Interviewer: The target is an ADF-H domain-containing protein from Pichiaceae, possibly just one domain of it: MSQSICKIPSTTKQQLRKFRLTPIKQSTTTIPTQLYKIDKEQELQLDESLDLENFDDLAEELPDNSPCYILMNYGYTKPDGRFVSPLVGIYWRPDTARGEAKMLYAGAVELFKKEVGCNMWLECSDEDEIPDLKAEIEK

The starting binder is a nanobody: EVQLVESGGGLVQPGRSLTLSCAASGFPVNTMIMGWYRQAPGKQRELVAAIDGDGPHYADSVKGRFTISRDNAKNSIYLQMNSLRPEDTALYYCAALFVRTGNLYWGQGTQVTVSS

Predicted starting complex, target first:
């Protein structure tokens, strides 16, 4: 069994729970998005809260040389007319990140996934993959 | 099957040196990001040193005292620990990151105790 090298502070757990429980209505025109980082004390922190105009704008927000975890409340209408709003987790792990950062985030990802409880988890190492992630979510 | 087996831990006096070894099997160490972590009692596991194709990286607390190295022929990595201090007391783990998959593998750990 893998052991976690990261701790999630109670303040971060509260922020995650609030985000997870916030409903997304069909009238919502933006995509609530949160970026999480691991700080120098090896604690998981909310780094940014964003309201994206469209999914592809995520590419502009990704750190160039660091991994991060992304959480999105992505509301959309299926072809059959039903509105859904899956809670989507995305692990941004660019090849340009330092080796120690790659190891740190790889070691904490199962802890983050478990705390968030999203069923849809995606990985991304290049901005050019963002359109493929959108397609995977809506499939 | 991926395995990492640490060795070389023990009880040493402050100011002395110790070398840890990690023998890897199931993968070539030069294809991975390899690292040493440690966990002191009551503390979180922390990165000590990592080595990849661009060379070694160290935590500030050990920089200048510890050296990570890789021996591809023995499929092993090492941690040379000089000028040991009581705060270096911890269970030391070898780790391997498979960059393509993002999977991180751990050894069982080897205990280092620095005390007079």
């Amino acid at each position: 069994m893998s052991q976690s090298i990261c701790k999630i502070p109670s303040t971060t757990k509260q922020q995650l729970r609030k985000f997870r429980l916030t409903p997304i209505k069909q009238s919502t025109t933006t995509i609530p998005t949160q970026l999480y980082k691991i700080d120098k004390e090896q604690e998981l922190q909310l780094d940014e809260s964003l309201d994206l105009e469209n999914f592809d704008d995520l590419a502009e927000e990704l750190p160039d040389n660091s991994p991060c975890y992304i959480l999105m409340n992505y509301g959309y209408t299926k072809p059959d007319g039903r509105f859904v709003s899956p809670l989507v987790g995305i692990y941004w792990r660019p090849d340009t990140a330092r080796g120690e950062a790659k190891m740190l985030y790889a070691g904490a990802v199962e802890l983050f996934k478990k705390e968030v409880g999203c069923n849809m988890w995606l990985e991304c190492s290049d901005e050019d993959e963002i359109p493929d992630l959108k397609a995977e979510i809506e499939k | 099957e991926v395995q990492l087996v640490e060795s070389g831990g023990g009880l040493v006096q402050p100011g002395r040196s110790l070398t840890l070894s990690c023998a890897a099997s199931g993968f070539p160490v030069n294809t991975m990001i390899m690292g040493w972590y440690r966990q002191a009692p009551g503390k979180q596991r922390e990165l000590v040193a990592a080595i990849d194709g661009d060379g070694p990286h160290y935590a500030d607390s050990v920089k200048g005292r510890f050296t990570i190295s890789r021996d591809n022929a023995k499929n092993s990595i090492y941690l040379q620990m000089n000028s040991l201090r009581p705060e270096d007391t911890a269970l030391y783990y070898c780790a391997a990151l498979f960059v393509r998959t993002g999977n991180l593998y751990w050894g069982q750990g080897t205990q280092v105790t620095v005390s007079s």

How does it sit?

Designer: Every structure here is computed, and every effect on binding is a prediction drawn from the modelled interface rather than a measurement. Numbering runs sequentially along each chain, without an antibody scheme.

The binder's I33, Y37, L47, A50, H57, L97 and L104 cover a target helix running from G99 to G107. Framework residues Q44, R45 and W106, along with Y37, meet the target's N-terminal loop, while the CDR3 backbone hydrogen-bonds to target R93.

Interviewer: Gain, loss or no change from I33M?

Designer: A predicted loss. In CDR1, I33 rests against target G99, K102 and M103, and with methionine the binder cannot be placed reliably. Both side chains are hydrophobic, so isoleucine's compact, branched shape may matter.

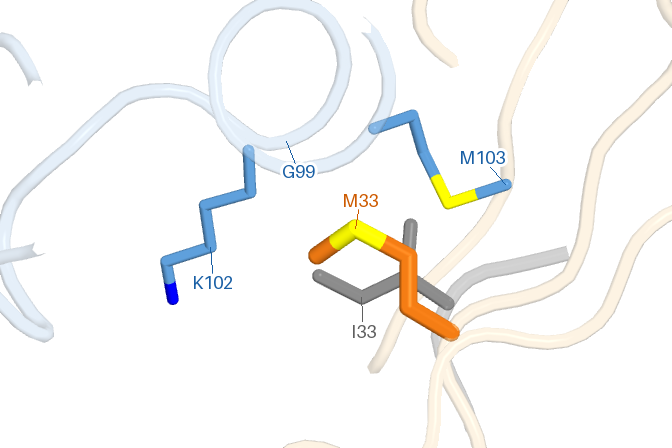
I33M beside target G99, K102 and M103, with the old side chain gray, the new one orange and target residues blue. Here and below, any dashes link polar atoms that lie close in one sampled model; some don't hold up in repeat predictions, and the text doesn't count them.

Interviewer: Would you expect G35I+G102D to help the binder engage?

Designer: No, it is predicted to hinder engagement severely. G35 in CDR1 grazes target M103, and G102 in CDR3 grazes target R93 and A106. The variant has no dependable pose. Crowding at 35 or the new charge at 102 could be responsible.

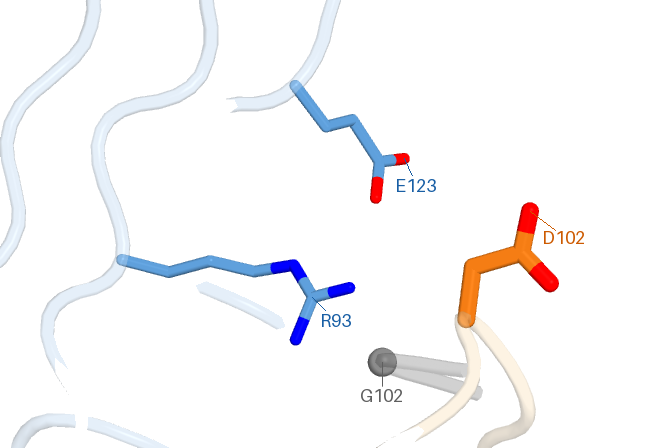
G102D laid onto the earlier design's pose, with target R93 and E123.

Interviewer: Does G35V+T101Y hold the target more tightly?

Designer: Seemingly not; its predicted grip loosens sharply. T101 in CDR3 only brushes target R93, and the variant finds no convincing arrangement. Both variants that enlarge G35 fare badly, hinting at little room there, though neither isolates that substitution.

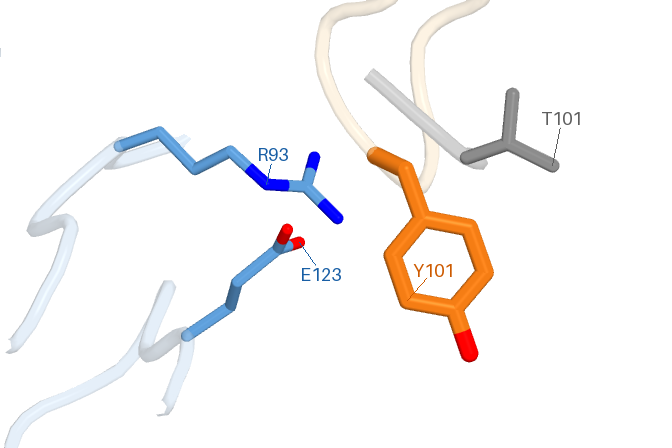
T101Y laid onto the earlier design's pose, with target R93 and E123.

Interviewer: Does R100Q make a better or a worse binder?

Designer: Neither; predicted binding stays comparable. This CDR3 residue's backbone hydrogen bond to target R93 fades to a light touch, and binder R45 loses its hydrogen bond to target Q3. Neither bond appears essential. The start remains the incumbent.

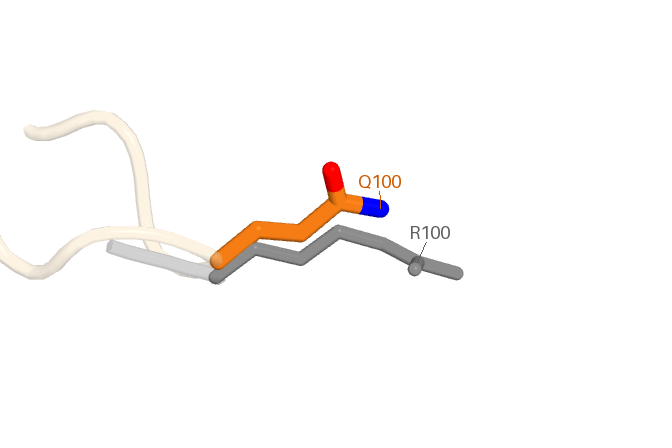
R100Q, with no target residue close enough to be drawn.

Interviewer: What consequence does I33D have for binding?

Designer: Predicted binding becomes much weaker. Isoleucine's fit against target G99, K102 and M103 gives way to an uncertain pose. Despite the nearby lysine, this patch probably needs a nonpolar partner, since burying a carboxylate means stripping away its water.

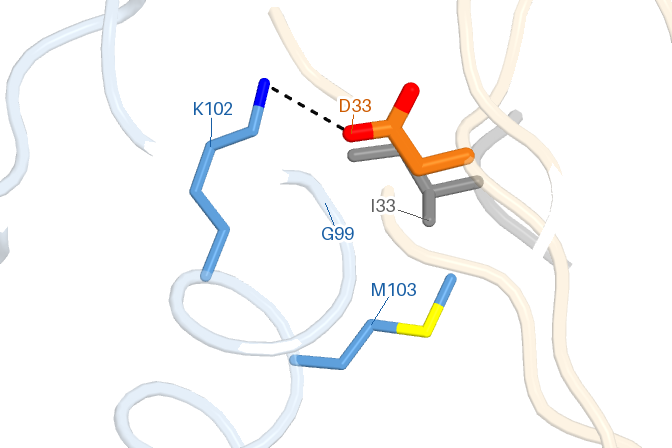
I33D beside target G99, K102 and M103.

Interviewer: Gain, loss or no change from A96F+T101Q?

Designer: Essentially no predicted change, so neither is kept. Before and after, these CDR3 positions only skim the target, 96 at M103 and 101 at R93. The larger side chains add no real packing, and binder R45 loses its hydrogen bond to target Q3.

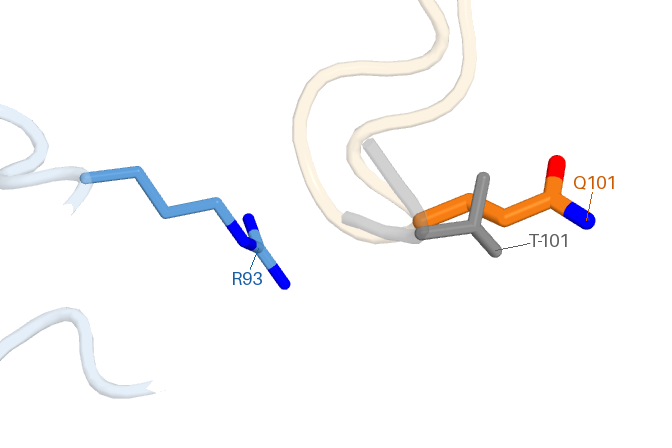
T101Q beside target R93.

Interviewer: Would you expect P56I+H57S to help?

Designer: No, modelled engagement seems unaffected, and the incumbent stays. In CDR2, position 56 makes no lasting target contact either way. H57 hydrogen-bonds to target R98 and leans on target E100, whereas serine hydrogen-bonds to that glutamate. Binder Q44 gains a hydrogen bond to target Q42 as binder L47 loses one, and binder D52 meets target G99. These exchanges may roughly cancel.

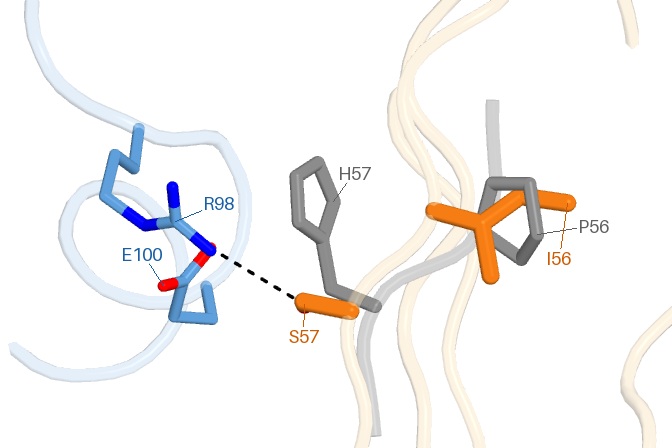
P56I+H57S with target R98 and E100.

Interviewer: Does the L104D variant hold on more tightly?

Designer: Seemingly not; its computed grip is far looser. The binder's L104, in CDR3, lies against target A106, and aspartate leaves no trustworthy pose. An alanine methyl group offers a charge nothing to pair with, which plausibly explains the loss.

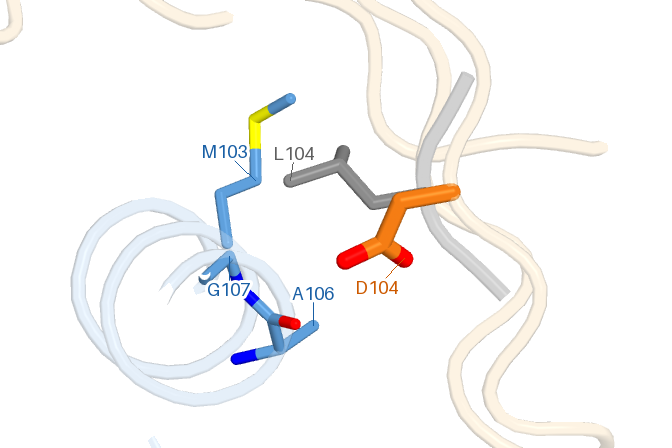
L104D laid onto the earlier design's pose, with target M103, A106 and G107.

Interviewer: Is the binder better or worse with H57A?

Designer: Better, by prediction, and this becomes the incumbent. Alanine gives up the hydrogen bond to target R98 but still sits against target E100. Binder L47 and L104 now reach target M103, while binder R45 loses hydrogen bonds to target Q3 and Q42. A small nonpolar residue may let the binder settle onto the helix. Size alone may not suffice, since serine, alongside P56I, brings no gain.

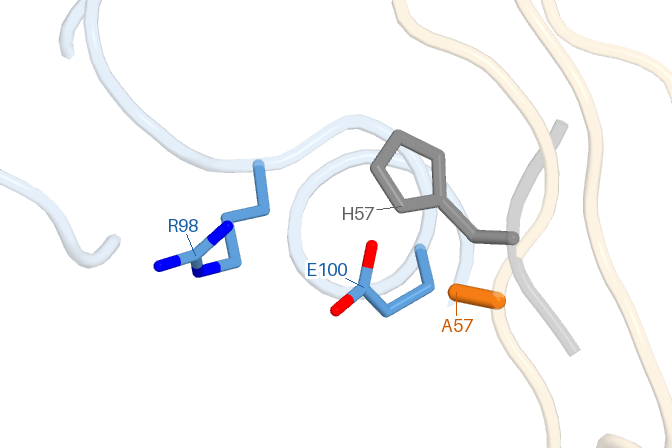
H57A beside target R98 and E100.

Interviewer: What does F98D+V99T do to binding?

Designer: Predicted binding becomes stronger, and both CDR3 substitutions carry forward. Position 98 has no persistent target contact as either residue, and position 99 keeps its backbone hydrogen bond to target R93. The contacts don't explain this gain.

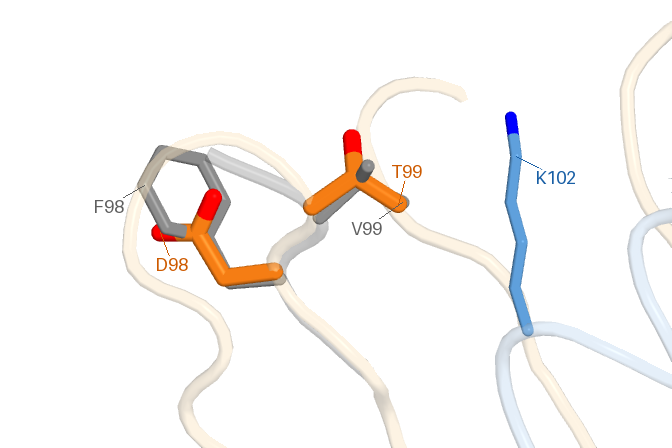
F98D+V99T with target K102.

Interviewer: Gain, loss or no change from I33W+R100S?

Designer: A large predicted loss. In the incumbent, I33 nestles against target G99, K102 and M103, while R100 just grazes target R93. The variant's placement is unreliable. Tryptophan may be too bulky, though the serine could contribute.

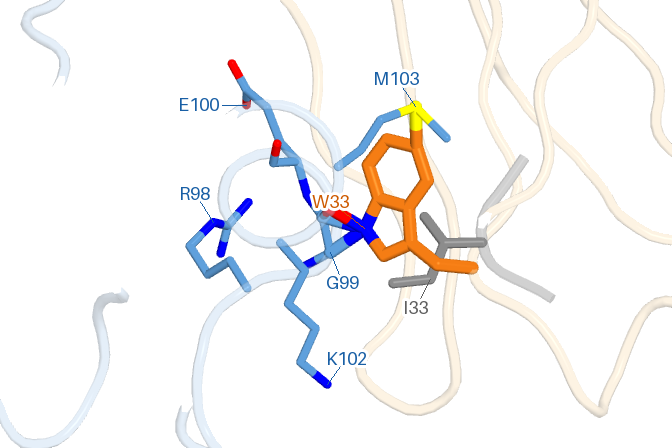
I33W beside target R98, G99, E100, K102 and M103.

Interviewer: Would you expect I33Y+L104Y to help engagement?

Designer: No, I'd expect it to hinder engagement greatly. Binder I33 fits against the helix, and binder L104 lightly touches target M103, A106 and G107. With two tyrosines, no clear pose emerges. Either ring might crowd the helix.

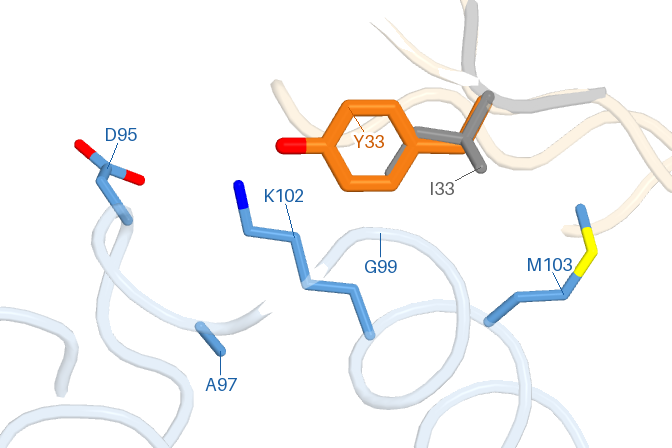
I33Y laid onto the earlier design's pose, with target D95, A97, G99, K102 and M103.

Interviewer: Does G55H+A59Y hold the target more tightly?

Designer: Seemingly yes; its predicted grip tightens, making it the incumbent. In CDR2, A59 scarcely reaches target Q42, whereas tyrosine lies against both Q42 and E100. Binder D52 also gains contact with target G99. Position 55 has no steady contact before or after, so the tyrosine's reach is a plausible explanation, but the pair shares the credit.

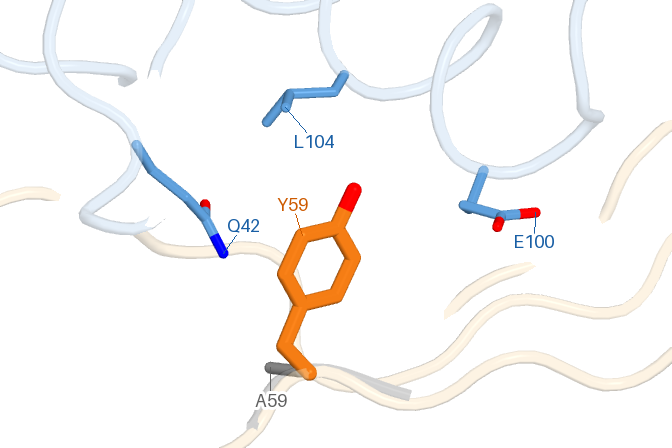
A59Y beside target Q42, E100 and L104.

Interviewer: Does G102Y make a better or a worse binder?

Designer: A better one in the prediction, and it is kept. Glycine only brushes target R93 and A106, while tyrosine rests against that arginine, although binder T99 loses its backbone hydrogen bond to it. Aromatic rings pair well with arginine's flat, charged end, which may outweigh the lost bond.

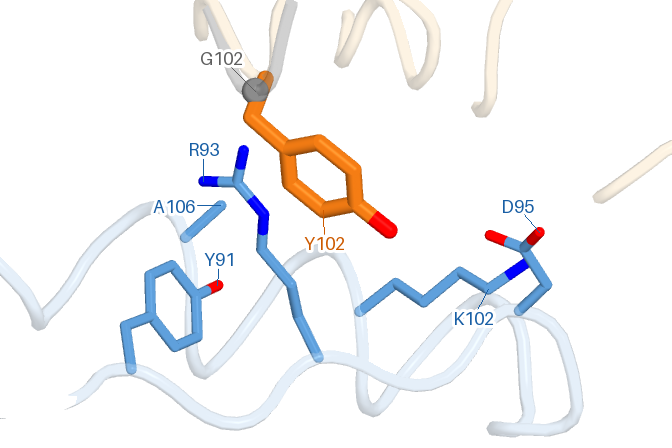
G102Y beside target Y91, R93, D95, K102 and A106.

Interviewer: What consequence does A50R+Y59L have?

Designer: Predicted binding becomes much weaker, so the incumbent stands. In CDR2, arginine keeps alanine's contact with target E100 and adds target M103, but leucine merely grazes target Q42, giving up the tyrosine's packing. Binder I33, D52 and A57 lose contact with target K102, G99 and E100, respectively. The long arginine may wedge the surfaces apart, though its effect can't be separated from losing the ring.

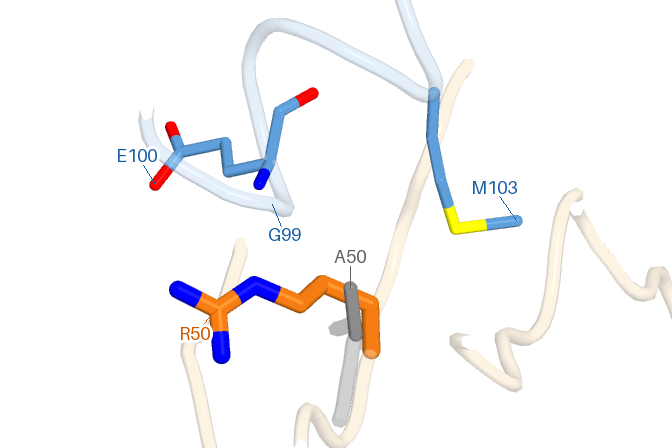
A50R beside target G99, E100 and M103.

Interviewer: Which design comes out best overall?

Designer: The one carrying G55H+H57A+A59Y+F98D+V99T+G102Y, which has a confidently modelled interface and is predicted to bind far better than the start: EVQLVESGGGLVQPGRSLTLSCAASGFPVNTMIMGWYRQAPGKQRELVAAIDGDHPAYYDSVKGRFTISRDNAKNSIYLQMNSLRPEDTALYYCAALDTRTYNLYWGQGTQVTVSS

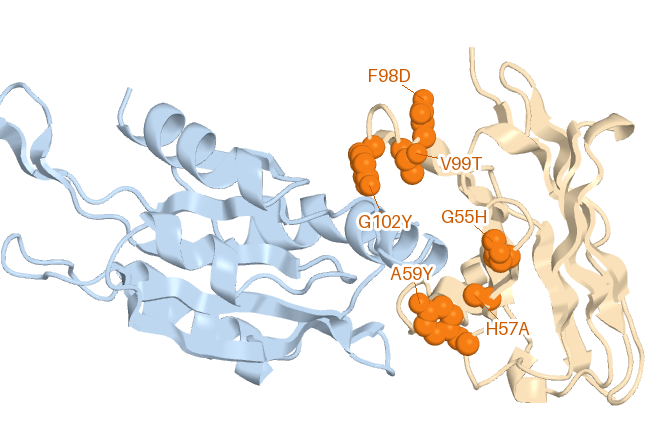
The whole final complex, with the target pale blue, the binder pale orange and side chains that differ from the start as orange spheres.

Interviewer: What does this target want from a binder?

Designer: The predictions favor hydrophobic cover around target M103, supplied by binder I33, Y37, L47, L97 and L104, while binder Y37, R45 and W106 gather around target I5. Facing target E100, they favor small side chains, with alanine at binder 57 and probably 50. They also favor tyrosine at binder 102 against target R93, and probably at 59 against target Q42 and E100. Several individual hydrogen bonds appear expendable.

They favor keeping isoleucine at binder 33 and avoiding aspartate there or at binder 104. Less certainly, because the evidence comes from paired substitutions, they argue against enlarging binder G35, placing arginine at 50, or putting large rings at 33 or 104.